# Side-Chain Changes in a Minibinder for a Carrier Domain

The starting design, a helical minibinder of 94 residues, lay with its first two helices against a carrier domain-containing protein from Planosporangium. The structures and binding outcomes described here all came from computational prediction, not measurement.

Target sequence: MSVRIAQEDLAVFLDAGAGLKIPVADLTPDAQFASLGVDSLAVLGLTAEIERRYHVKLTAEVTGSTSIAAFLRSVNEQLLAAA

Starting binder sequence: DIEKFKRLLLRLALIILRYRREGRVDDEIYNYFRSIADEWEEYRRKVERGDDDADEEFREFERENEPLFKIILENEDSDEEAFRKLRELVRRRQ

Predicted complex (target, then binder):
Amino acid sequence: MSVRIAQEDLAVFLDAGAGLKIPVADLTPDAQFASLGVDSLAVLGLTAEIERRYHVKLTAEVTGSTSIAAFLRSVNEQLLAAA
Amino acid sequence: DIEKFKRLLLRLALIILRYRREGRVDDEIYNYFRSIADEWEEYRRKVERGDDDADEEFREFERENEPLFKIILENEDSDEEAFRKLRELVRRRQ
Repeated sequence: MSVRIAQEDLAVFLDAGAGLKIPVADLTPDAQFASLGVDSLAVLGLTAEIERRYHVKLTAEVTGSTSIAAFLRSVNEQLLAAA
Repeated sequence: DIEKFKRLLLRLALIILRYRREGRVDDEIYNYFRSIADEWEEYRRKVERGDDDADEEFREFERENEPLFKIILENEDSDEEAFRKLRELVRRRQ
């Protein structure tokens, strides 16, 4: 019914979509993807994994400079709108 | 079309990253596709800003990568076959 992801879910998607094992503790709200070692290809893989799991088409607003908080807010807004 | 290109690039990324986790993608192959992702991000930003030459630069980028996306389109039913063809194409270009 309600679909919402948190930092714990993001860690799972980074592992599943990009093979990156980033501790949840490091996914702080202000952390940026590039500073966490999440490169351009990994961002695409993360995006693709979320789209596949929730059957949505996410906008292409995620870059390496995107913060964890901004990413989660954007994705959750789009997941809510698609429901 | 930039959105159609994105769709193909997303599937390409999932394929490369999946087989990276299985130890079947070395750094040379990974970095090849990472550079394509980097270029796409830059061209996407230029097109969104409306830079004068952005559409032509993006079309040239699309042409340069057409063989990769043909592989994706022709192998929608098998990630394994798509991956093997992508890897072979990169090796021929190296």

From binder helix 1, Leu9, Leu10, Ala13, Leu14 and Leu17 covered a nonpolar patch around target Leu41, Leu44 and Ala48, while Arg7 paired with target Glu51. From helix 2, Tyr30 and Asp38 hydrogen-bonded to target Asp39 and Ser40, respectively. The starting design served as the first running best.

## 1. Positions 9 and 10

Tyrosine in place of Leu9, with alanine in place of Leu10, was computed to be unfavorable. Tyr9 still met target Leu44, but Ala10 only grazed a surface that leucine had covered from target Leu44 to Ala48. Lost nonpolar contact may have contributed.

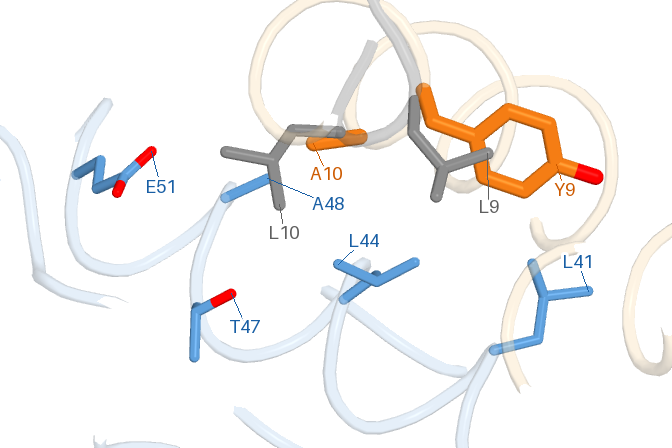
Tyr9 and Ala10 near target Leu44, Thr47 and Ala48, with old side chains gray, new ones orange and target residues blue. In every panel, a dashed line is a polar contact in that particular model; the description keeps to bonds found in a majority of the models.

## 2. Positions 6 and 40

With aspartate in place of Lys6 and phenylalanine in place of Trp40, the design was less likely to bind, by the model. Lysine had hydrogen-bonded to the backbone of target Leu58, and tryptophan had touched target Leu44. Neither replacement kept a steady contact, perhaps for lack of reach.

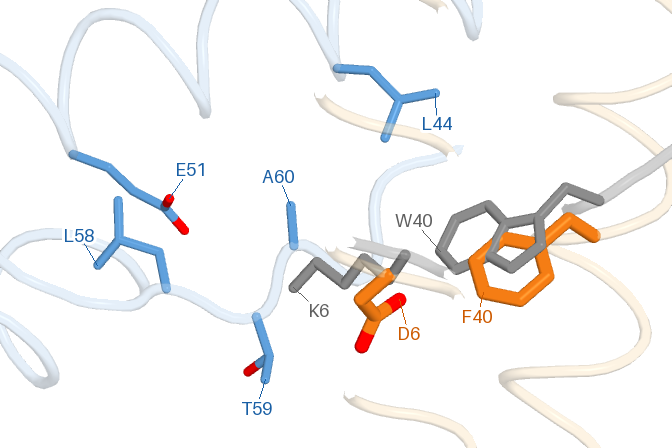
Asp6 and Phe40 with target Leu44, Leu58 and Ala60.

## 3. Positions 9, 30 and 37

Glutamine in place of Leu9 and valine in place of both Tyr30 and Ala37 were expected to reduce affinity greatly. No reliable bound arrangement emerged. Valine cannot reproduce tyrosine's hydrogen bond to target Asp39, but the mutations' separate effects remained unknown.

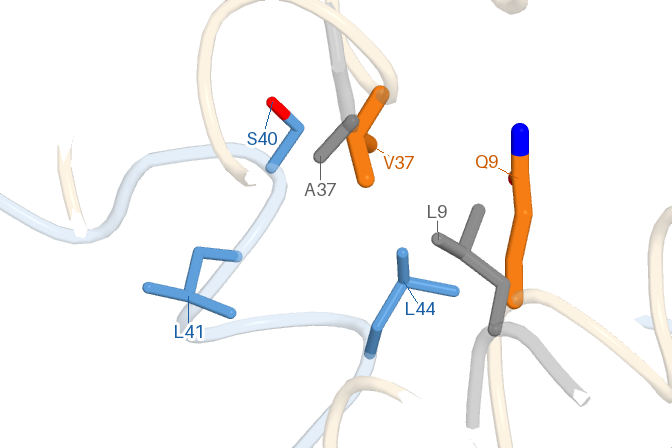
The Gln9 and Val37 mutations with target Ser40, Leu41 and Leu44.

## 4. Positions 7, 21 and 37

Glutamate in place of Arg7, lysine in place of Arg21 and valine in place of Ala37 left predicted binding about unchanged. Position 7 traded its salt bridge with target Glu51 for one with target Lys57. Lys21 stayed beside target Gly19 but lacked arginine's hydrogen bond to the backbone of target Ala16. The running best was retained.

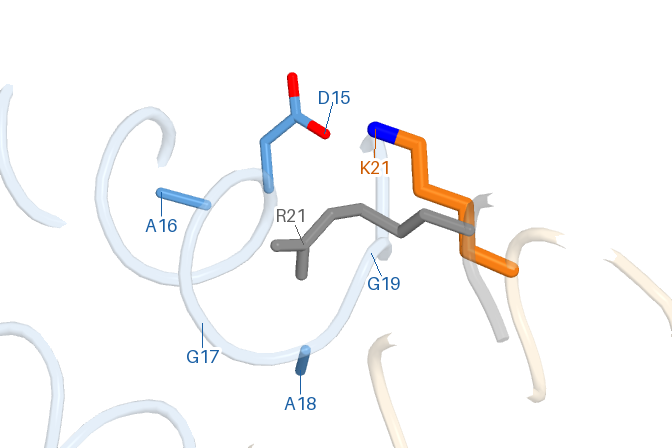
Lysine in place of Arg21 beside target Ala16 and Gly19.

## 5. Positions 37 and 44

Valine in place of Ala37, with leucine in place of Arg44, was computed to be roughly neutral and was not kept. Val37 touched target Ser40 and Leu44, where alanine had touched Ser40 and Leu41. Binder position 44 exchanged a hydrogen bond to the backbone of target Ala60 for contact with target Glu61.

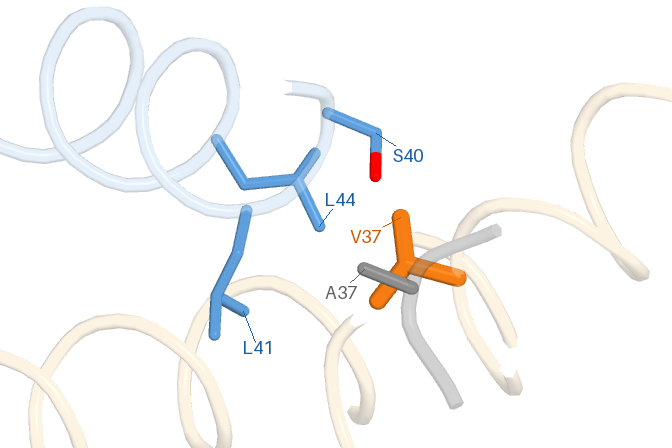
Valine in place of Ala37 beside target Ser40, Leu41 and Leu44.

## 6. Positions 13 and 37

Histidine in place of Ala13 and isoleucine in place of Ala37 made binding far less likely, by the model. The binder could not be placed with confidence. The alanines had sat against target Ser40, Leu41 and Leu44, so the added bulk plausibly crowded that helix.

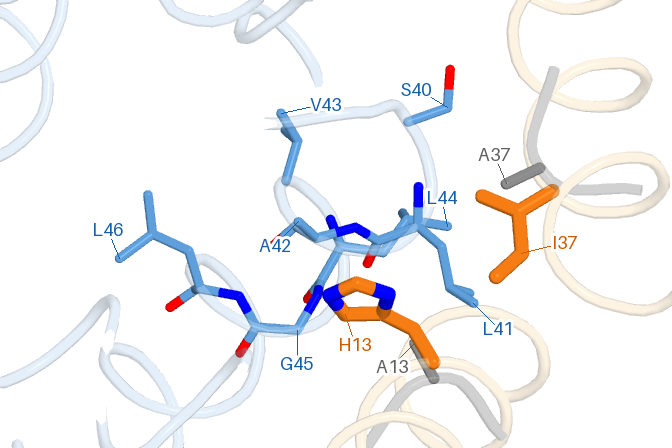
His13 and Ile37, laid onto the earlier design's pose, beside target Ser40, Leu41 and Leu44.

## 7. Positions 14 and 33

Lysine in place of Leu14, with leucine in place of Phe33, was expected to reduce affinity. Leu14 had nestled against target Gly17, Gly45 and Ala48, whereas lysine made no lasting contact. That nonpolar surface probably offered little to a charged group. Position 33 only brushed target Leu41, before and after.

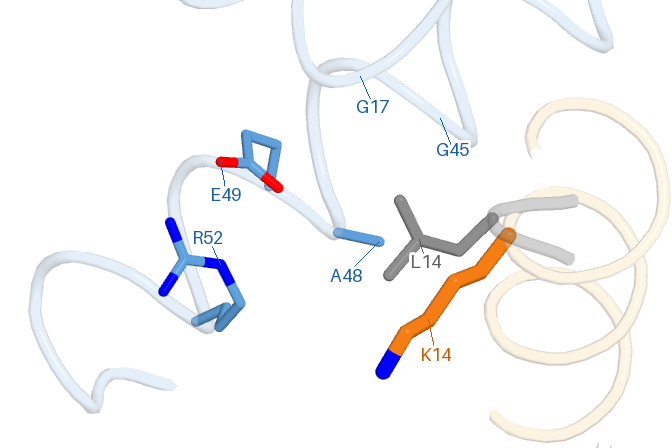
Lysine in place of Leu14 near target Gly17, Gly45 and Ala48.

## 8. Positions 10, 30 and 37

Glutamate in place of Leu10, isoleucine in place of Tyr30 and glutamine in place of Ala37 were computed to be strongly unfavorable. With no dependable complex to inspect, explanations were tentative: glutamate might repel target Glu51, and isoleucine could not hydrogen-bond to target Asp39.

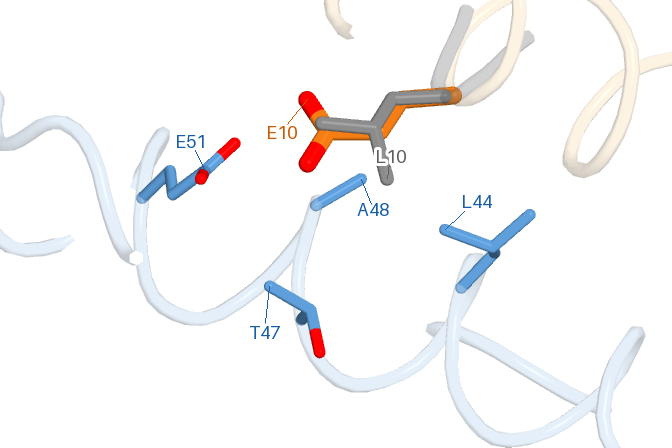
Glutamate in place of Leu10 with target Leu44, Ala48 and Glu51.

## 9. Positions 21 and 44

Lysine in place of Arg21, with leucine in place of Arg44, was expected to enhance affinity, and this design became the running best. Lys21 preserved the hydrogen bond to the backbone of target Ala16, while binder Leu44 leaned against target Glu61. Binder Glu41 newly touched target Thr63 and hydrogen-bonded to the backbone of target Gly64, which may explain the gain. Each mutation had appeared in a neutral design containing Val37, so neither could take sole credit.

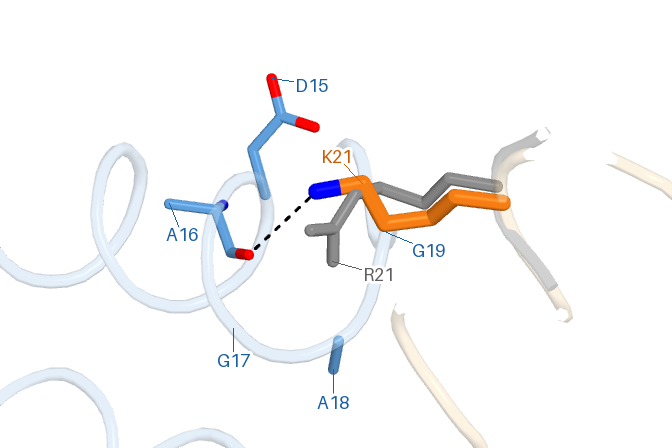
Lysine in place of Arg21 beside target Asp15, Ala16 and Gly19.

## 10. Positions 30 and 41

The design with serine in place of Tyr30 and phenylalanine in place of Glu41 was less likely to bind than the new running best, by the model. Phe41 found nonpolar contacts with target Val43, Leu44 and Val62, but hydrogen bonds to target Asp39 and Gly64 disappeared. The added packing apparently did not compensate.

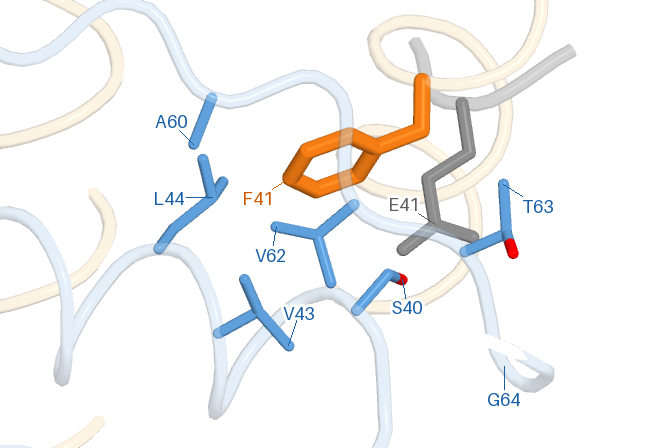
Phenylalanine in place of Glu41 near target Val43, Leu44, Val62 and Gly64.

## 11. Positions 10 and 37

Lysine in place of Leu10, with valine in place of Ala37, was computed to be highly unfavorable. Lys10 formed a salt bridge with target Glu51 but gave up target Thr47 and Ala48. Position 37 shifted from target Leu41 to Leu44, and binder Arg34 lost a backbone hydrogen bond with target Ser40. Since valine had been tolerated earlier, these contacts did not readily explain so large a drop.

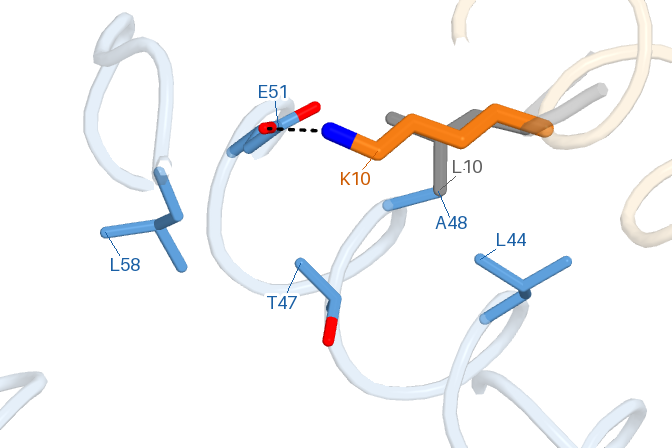
Lysine in place of Leu10 near target Leu44 and Glu51.

## 12. Positions 30, 37 and 44

A large loss of affinity was predicted for glutamine in place of Tyr30, leucine in place of Ala37 and isoleucine in place of Leu44. Gln30 lost hold of target Asp39 and Leu41, and Ile44 no longer met target Glu61. Leu37 touched target Ser40 and Leu44, but helix 2 appeared less well anchored on either side of it.

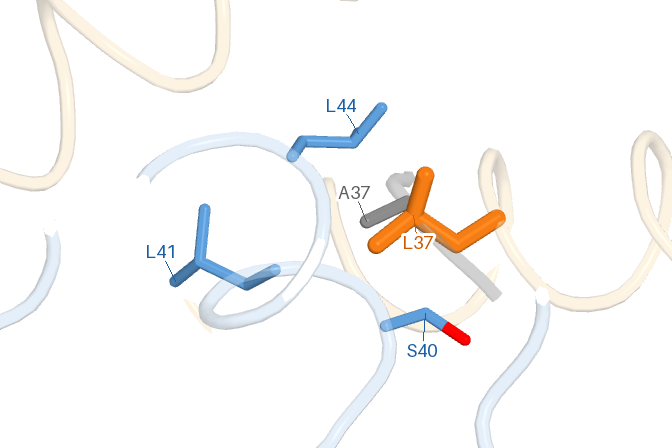
Leucine in place of Ala37 beside target Ser40, Leu41 and Leu44.

## 13. Positions 4, 10 and 49

Glutamate in place of Lys4, lysine in place of Leu10 and alanine in place of Arg49 were computed to be favorable, and all were carried into the running best. Lys10 paired with target Glu51, replacing binder Arg7, and this time stayed against target Ala48. Binder Ala13 gained contact with target Leu41, and Leu14 with target Gly45. Keeping Ala37 may have allowed this closer fit. Positions 4 and 49 made no steady target contact, although indirect effects remained possible.

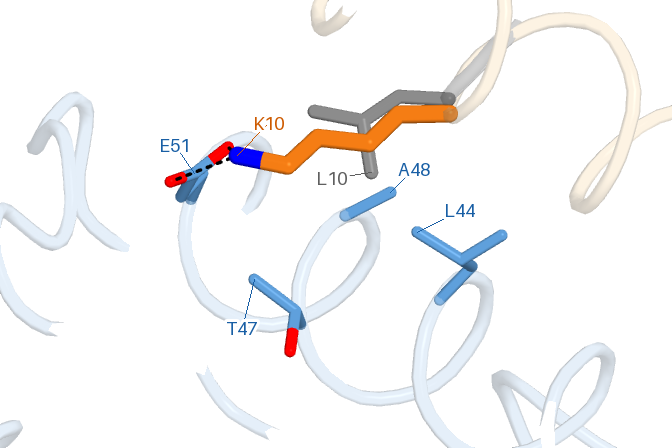
Lysine in place of Leu10 near target Ala48 and Glu51.

## 14. Positions 13 and 37

By the model, binding became much less likely with glutamine in place of Ala13 and serine in place of Ala37. Gln13 still touched target Leu41 and Leu44, but Ser37 only skimmed them, and binder Lys10 lost target Ala48 and Glu51. Polar groups against these leucines may have unsettled the fit.

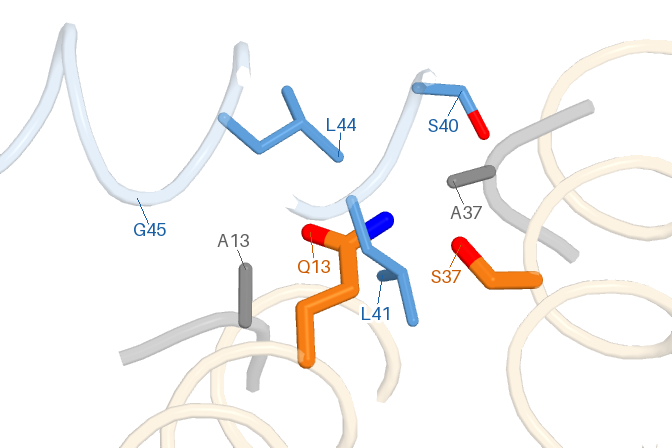
Gln13 and Ser37 beside target Ser40, Leu41 and Leu44.

## 15. Positions 30 and 34

Methionine in place of Tyr30, with tyrosine in place of Arg34, was expected to reduce affinity sharply. Met30 retained only target Leu41. Tyr34 took over the hydrogen bond to target Asp39, yet helix 1 lost contacts with target Leu41, Gly45 and Ala48. Supplying that bond from another position apparently did not preserve the fit.

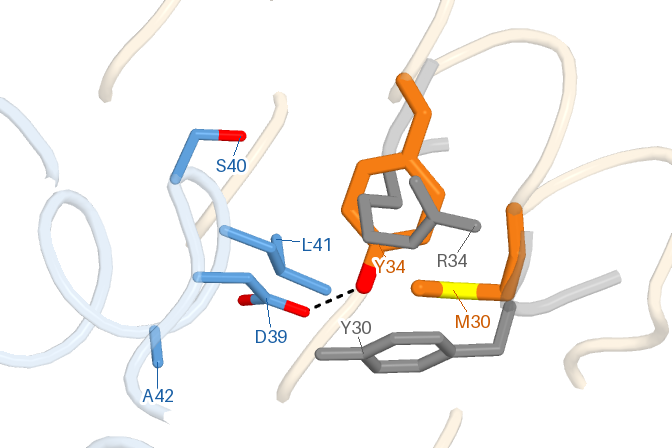
Met30 and Tyr34 near target Asp39, Ser40 and Leu41.

## 16. Positions 41 and 60

Glycine in place of Glu41, with arginine in place of Glu60, was computed to be very unfavorable. Gly41 lost glutamate's contacts with target Ser40, Thr63 and Gly64, and may also have loosened helix 2. Binder position 60, in helix 3, made no steady target contact in either form.

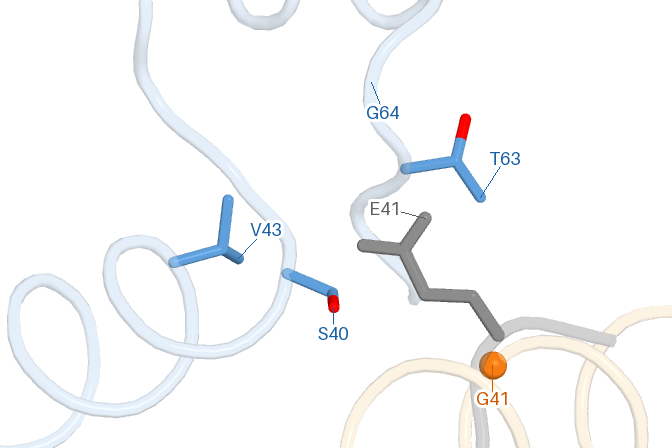
Glycine in place of Glu41 near target Ser40, Thr63 and Gly64.

## What the target wants from a binder

Design 13 was the best overall, more likely to bind than the start, by the model, and with a confidently predicted interface. It carried the new residues Glu4, Lys10, Lys21, Leu44 and Ala49.

Final binder sequence: DIEEFKRLLKRLALIILRYRKEGRVDDEIYNYFRSIADEWEEYLRKVEAGDDDADEEFREFERENEPLFKIILENEDSDEEAFRKLRELVRRRQ

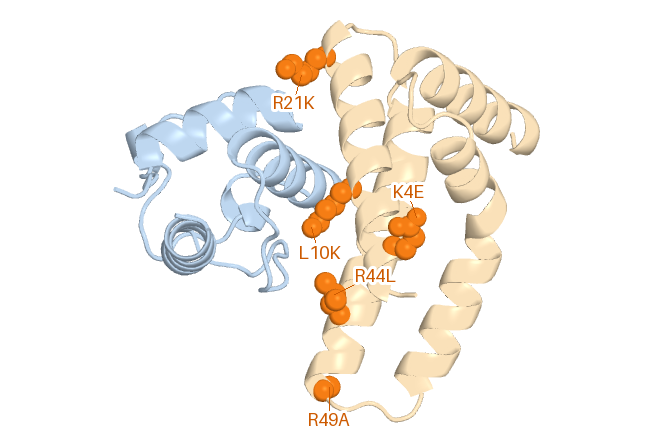
The final complex, with the target pale blue, the binder pale orange and side chains that differ from the start as orange spheres.

The predictions favored a nonpolar center, with binder Leu9, Ala13, Leu14, Leu17 and Ala37 fitted around the target helix bearing Leu41, Leu44 and Ala48. Around it, they favored polar side chains with specific partners: Lys21 with the backbone of target Asp15 and Ala16, Tyr30 with target Asp39, Asp38 with target Ser40, and Glu41 with the backbone of target Gly64. Lys10 suited target Glu51 in a design that retained Ala37, while binder Leu44 rested against target Glu61.

Because mutations always came in groups, the cautions apply to combinations. The predictions disfavored designs that replaced Tyr30 or Glu41, put a charge at position 14, or introduced bulky or polar side chains at positions 13 and 37. Valine at position 37 was tolerated only in some settings, leaving alanine the safer choice.